The site on L-rhamnose mutarotase from Leifsonia poae posed a mixed chemical problem: a binder had to fill a pocket lined with aromatic and aliphatic side chains, cover a neighbouring helix rich in alanine, and accommodate the charges around both. All structures and binding outcomes here were computed, and none was measured.

Target sequence: MLLPMSADAQTRRVAFQLRVKPDRLDEYLDRHTAVWPEFLAEMEAAGVRNYSIFSRGDGVLFGYYECDDPAASQAQLTATDVDARWQAEMEEFFDRSQAGVEGFTDLVEVFNLDAQLSRARAEGFTG

Starting binder, 63 residues: SDLLNVDFSNPEEVMRFFRALAAEARAARNGGDPELQRELIEIFKRFFEENGSEYFALFFRFL

This is the structural model for those sequences.
């Protein structure tokens, strides 16, 4: 019983925007309703946690995940055959005609509730 | 090596670089060479540190 979930000081929160072809959006979303279990397991083994993708409905989507070392997680995943197969199947959906590197945009974190509460409490806030 | 002569203002060269790095990392994993795999991970990390976040989402989408 118990358990404070200890926040890892190394945990990184990663957010990004991507674009898919609007006329392929429904198929792209359908491919994500039951992602291959082997690929899910490799993402978990690589340390990826709380990965969500959110659709704006017009082909713009936003991804969010957590991990301790994004570069290490990526390197581990790119060393798997299942990742290569998944990426090859997803390539046709992406709309690369827009600004940014191939339609993907890294997003900057501007607010995290837990981080700000932790800092405030360490500095004397009692609520 | 070829991994160090990439024009990172050219998206095609960047993608070719990371496909080659991915292929080498897969070969190292499949061949049971954890030291080489670790070295390839360090090349990947150093590249992001030196070249900035503009490529971050391209390489870390996973899905």
């Amino acid at each position: 019983m118990l358990l404070p979930m200890s926040a890892d000081a190394q945990t990184r929160r990663v957010a990004f925007q991507l674009r898919v072809k609007p006329d392929r959006l429904d198929e792209y979303l359908d491919r994500h309703t039951a992602v291959w279990p082997e690929f899910l397991a490799e993402m978990e083994a690589a340390g990826v946690r709380n990965y969500s993708i959110f659709s704006r409905g017009d082909g713009v989507l936003f991804g969010y995940y957590e991990c301790d070392d994004p570069a290490a997680s990526q390197a581990q995943l790119t060393a798997t055959d299942v990742d290569a197969r998944w990426q090859a199947e997803m390539e046709e959906f992406f709309d690369r005609s827009q600004a940014g590197v191939e339609g993907f945009t890294d997003l900057v974190e501007v607010f995290n509730l837990d981080a700000q509460l932790s800092r405030a409490r360490a500095e004397g806030f009692t609520g | 090596s070829d991994l160090l002569n990439v024009d990172f203002s050219n998206p095609e060269e960047v993608m070719r670089f990371f496909r080659a790095l991915a292929a080498e990392a897969r070969a190292a994993r499949n061949g049971g060479d954890p030291e080489l795999q670790r070295e390839l991970i360090e090349i990947f990390k150093r590249f992001f540190e030196e070249n900035g976040s503009e490529y971050f989402a391209l390489f870390f989408r996973f899905l």

The binder laid two helices against the target helix bearing A71, Q74, A75, T78 and A79, and ran its C-terminal loop into the pocket. Edits always refer to the binder. Each variant was built on the incumbent, the best design up to that point.

With N30M, Y55W and R61M, the predicted affinity for the target fell. In the binder's loop, R61 had lain against target F16, F94 and F104 and hydrogen-bonded to target Q87, while N30 and Y55 contributed little contact. The variant had no reliable pose, so the loss could not be traced to any one edit, and the starting design stayed.

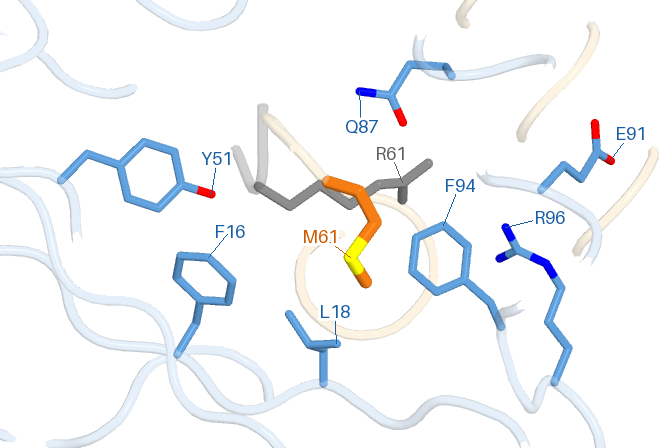
R61M is shown near target F16, Y51, Q87 and F94, with the old side chain gray, the new one orange and target residues blue. These views use one predicted model apiece and draw its polar contacts as dashes; the text counts only contacts that most of the models share.

The binder with A25M was a stronger predicted hit and became the incumbent. On the first helix, alanine had reached only target A79, whereas methionine covered target A75 too. Small target side chains leave room for a long, flexible nonpolar partner, which probably explained the gain, even though binder R26 lost its hydrogen bond to the backbone of target T78.

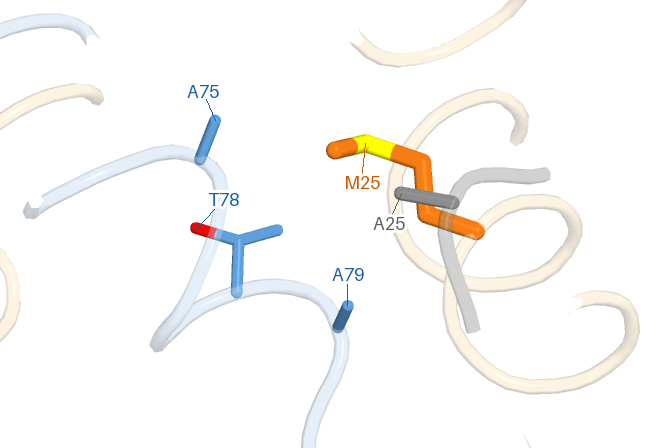
A25M is shown beside target A75, T78 and A79.

For F59D, the binding outlook was likely neutral. This loop phenylalanine had rested on target Q74 and made a backbone hydrogen bond to it. Aspartate instead formed a salt bridge with target R96, and the pose shifted. One set of contacts seemed to have been traded for another of similar worth, and F59 was kept.

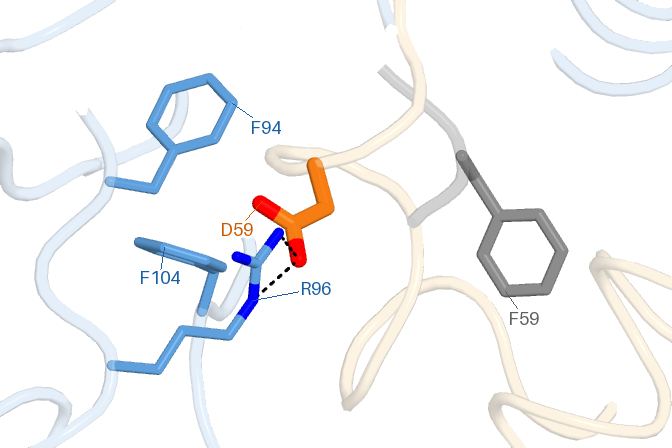
F59D is shown near target F94, R96 and F104, with the old binder laid onto the new pose.

Carrying A22Q, M25R and A57P, the binder was severely impaired in predicted binding and was discarded. Binder A22 had grazed target T78, M25 had covered target A75 and A79, and A57 had touched target F104. No dependable pose remained to inspect. Placing a charge over the alanine patch was a plausible cause, but the edits were not separated.

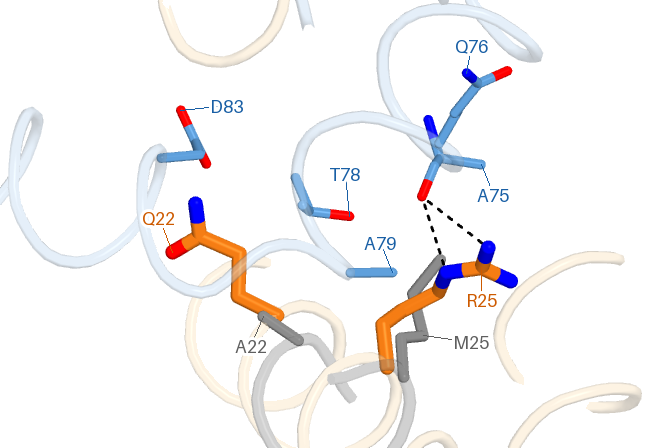
M25R and A22Q are shown facing target A75, T78 and A79.

With F60Y and L63M, predicted affinity stayed about where it was, and neither edit was retained. Binder F60 had contacted target V14 and Y65, while tyrosine only brushed target Y51 and Q74. The terminal methionine kept leucine's contacts with target F39, M43 and Y51 but lost others, including target H32, V35 and I53. The thinner contacts did not explain the unchanged result.

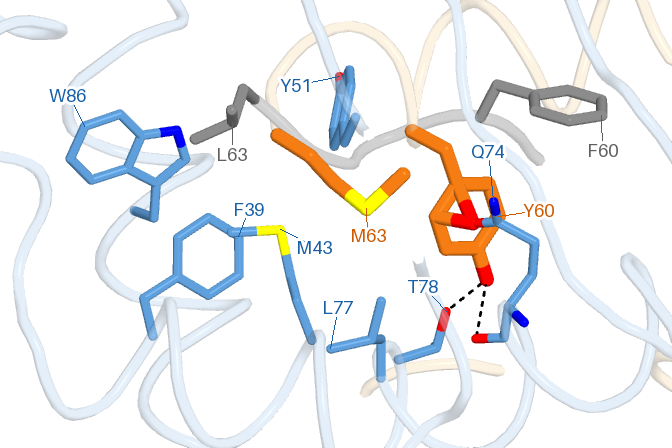
L63M and F60Y are shown among target F39, M43, Y51, Q74 and W86.

The binder with F48Y, F56Y and A57P was predicted to be a stronger hit, and it replaced the incumbent. Y48 still sat on target A71 and P57 on target F104, while Y56 gave up phenylalanine's contacts with target F16 and D106. The contacts offered no reason for the gain, although proline may have stiffened the loop. Its presence here also suggested that A57P alone had not caused the earlier collapse.

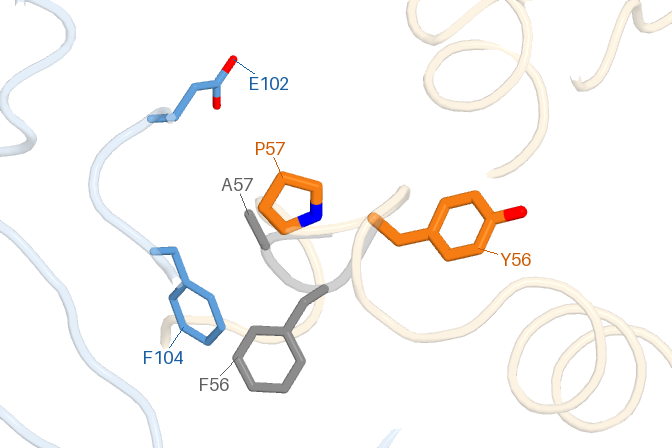
F56Y and A57P are shown near target E102 and F104, with the old binder laid onto the new pose.

The binding outlook for A22E, R61K and F62N was likely negative, so the incumbent stood. Binder E22 leaned on target T78 more than alanine had, and K61 lay against target Q87 where arginine had skimmed target F16 and Y51. N62 kept the backbone hydrogen bond to target Q87 and added a bond to target Q74. Losing a ring that had filled the pocket in the starting design may have outweighed that new bond, though F62N was never tried alone.

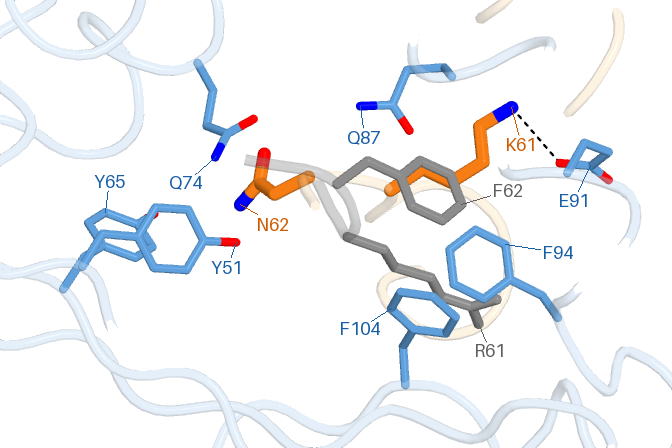
F62N and R61K are shown among target Y51, Y65, Q74 and Q87.

Carrying Y48L, the binder was impaired in modelled binding, and tyrosine stayed. Leucine on the second helix kept the contact with target A71 and added target Q74, but binder I41 came away from target A75. A flat ring may have seated this helix better than a branched side chain.

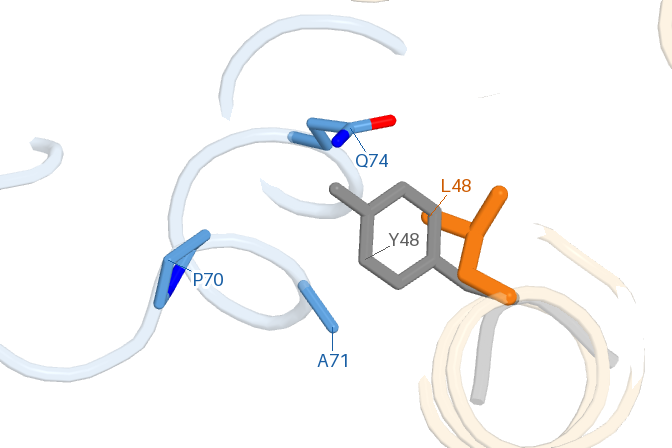
Y48L is shown beside target P70, A71 and Q74.

With R29K and I41K, predicted affinity rose, and both edits were carried forward. K29 stayed on target A79 but lost arginine's salt bridge to target E42 and its contact with target T80. K41 touched target A75, as isoleucine had. Elsewhere, binder R19 gained a salt bridge to target E91, so the benefit may have been indirect.

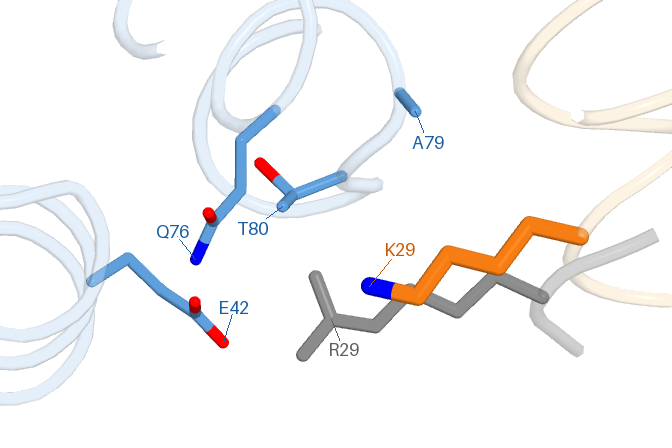
R29K is shown near target E42, A79 and T80.

The binder with K29R, a reversion, was a comparable predicted hit, and lysine was kept. Arginine restored the salt bridge to target E42 while still touching target A79, to no evident advantage. Since either residue served, I41K was the likelier source of the preceding gain.

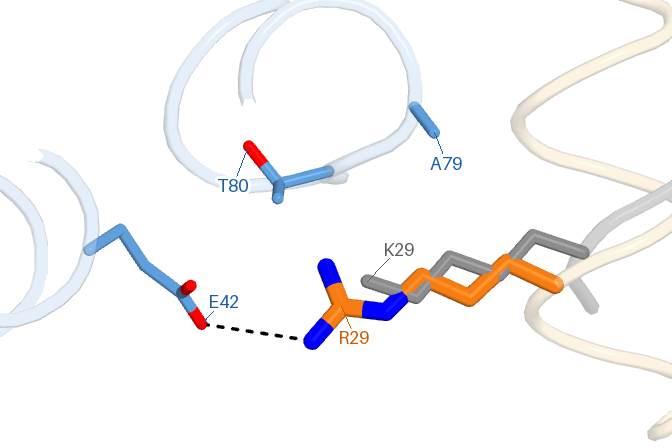
K29R is shown near target E42, A79 and T80.

For F18Y, P34T, E49Y and E54H, the binding outlook was likely positive, and this variant became the incumbent. Glutamate 49 of the binder had scarcely reached target A71, whereas tyrosine settled on it and hydrogen-bonded to target D69. Binder position 18 stayed on target T78, position 34 remained out of contact, and H54 lost a faint touch on target F104. Binder M15 and L58 also picked up target R96. Replacing an acid with a hydrogen-bond donor near an aspartate made chemical sense, but the credit belonged to the group.

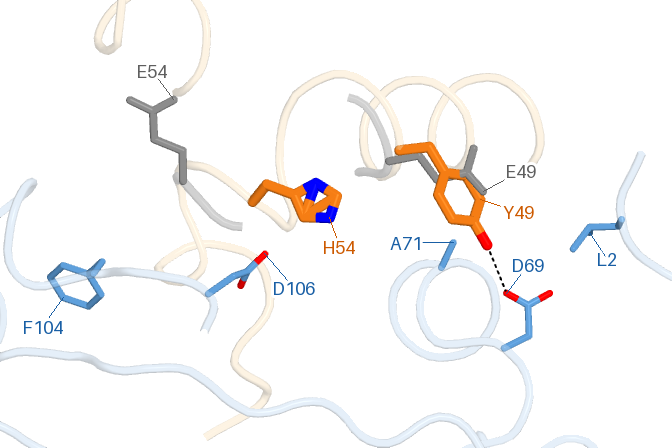
E49Y and E54H are shown near target D69, A71, F104 and D106.

Carrying Y49R and L58R, the binder was essentially unchanged in predicted binding, and neither edit was adopted. R49 lost the bond to target D69 and only grazed target A71. In the loop, R58 left leucine's place on target R96 and F104 to hydrogen-bond with target Q87. Either the changes offset each other or the old contacts mattered little.

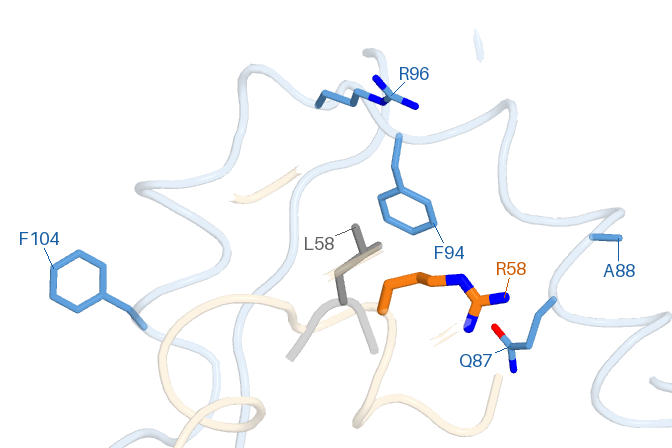
L58R is shown near target Q87, R96 and F104.

With F59E, predicted affinity held roughly level, and phenylalanine remained. It had been making only slight contact with target Q74, and glutamate found no lasting partner. Together with F59D, this suggested that the position asked little of its side chain.

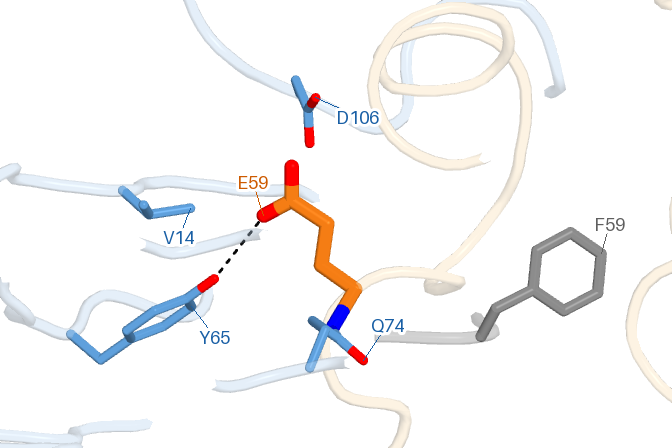
F59E is shown near target V14, Y65, Q74 and D106, with the old binder laid onto the new pose.

The binder with F59E, R61G and L63R was predicted to be a comparable hit and did not displace the incumbent. E59 lightly touched target Q74 and Q87. G61 gave up arginine's packing on target F16 and F94 and its bonds to target Y51 and Q87. R63 left leucine's pocket contacts and lay on target F16, L18 and F94, keeping backbone hydrogen bonds to target Y28 and H32. The new arginine may thus have stood in for the old one.

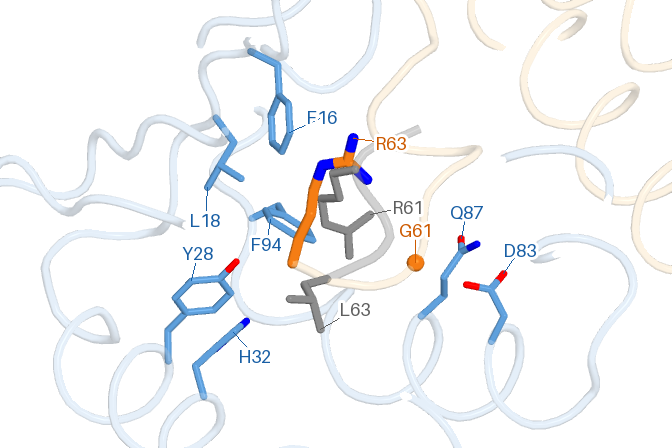
L63R and R61G are shown among target F16, L18, Y28, H32 and F94.

The binding outlook for M25L and R26M was likely strongly negative, and both were rejected. The shorter, branched L25 hardly reached target A75 and A79. M26 kept target A79 but exchanged arginine's contacts with target T80 and A84 for target D81, while binder N30 lost its hydrogen bond to that aspartate. Poorer reach and a lost positive charge near an acid could each have contributed.

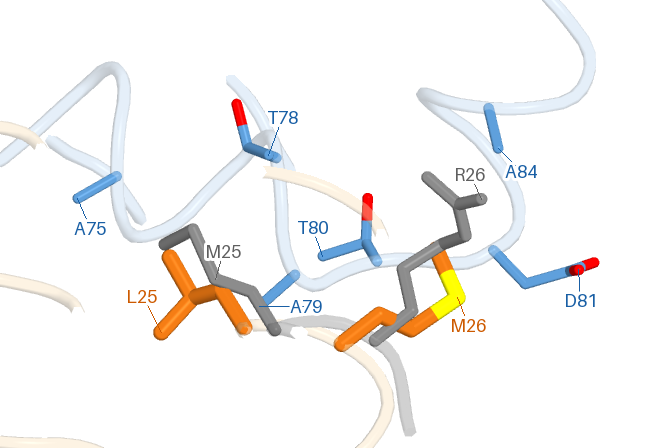
R26M and M25L are shown facing target A75, A79, T80, D81 and A84.

Carrying F44V, P57R and L58F, the binder was greatly impaired in predicted binding, leaving the incumbent in place. Binder F44 had spanned target Q74, A75 and T78, of which valine reached only A75. R57 kept just a trace of proline's contact with target F104 and lost target F16 and T105, while F58 moved from target R96 and F104 to E102 and G103. Helix and loop both appeared less well seated, and their shares of the loss were unresolved.

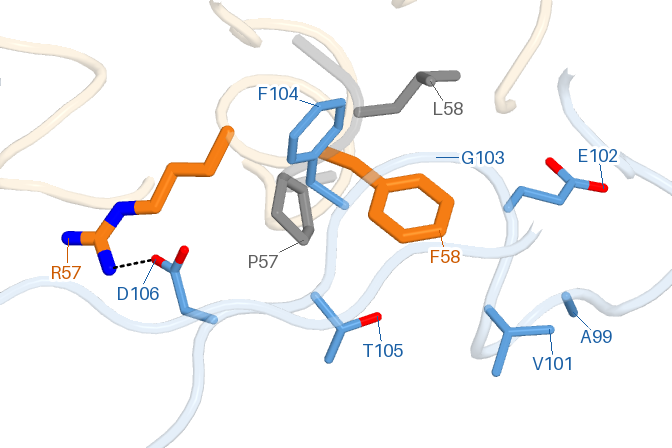
P57R and L58F are shown near target E102, G103, F104 and T105, with the old binder laid onto the new pose.

The best design overall was the incumbent established by F18Y, P34T, E49Y and E54H, which also carried A25M, R29K, I41K, F48Y, F56Y and A57P. Its predicted binding was far better than that of the start, and its modelled interface was confident.

Final binder: SDLLNVDFSNPEEVMRFYRALAAEMRAAKNGGDTELQRELKEIFKRFYYENGSHYYPLFFRFL

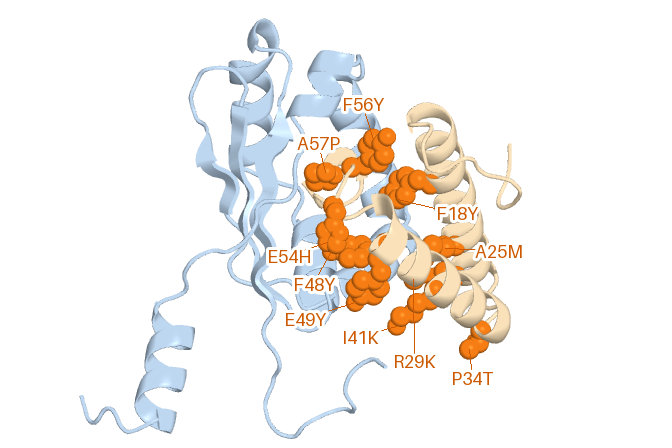
The whole final complex is shown with the target pale blue, the binder pale orange and side chains differing from the start as orange spheres.

The predictions favored broad coverage of the target's alanine-rich helix. The clearest evidence, from single edits, was for methionine over alanine at binder position 25, across target A75 and A79, and for tyrosine over leaner leucine at 48, against target A71. Grouped edits supported keeping binder R26 near target T80 and A84 and binder F44 over target Q74 to T78, and adding K41 and Y49, although Y49 proved replaceable in one pairing.

In the loop, the favored design set P57 against target F16 and F104, and put F62 and L63 into the nonpolar pocket around target M43 and Y51, held by backbone hydrogen bonds. Binder position 59 was permissive, and 60, 61 and 63 tolerated some combined changes. The changes to avoid, each seen only in company, were arginine or leucine at 25, methionine at 26, a small residue at 44, arginine at 57 and a polar residue at 62. Added salt bridges at 29 or 59 brought no predicted gain.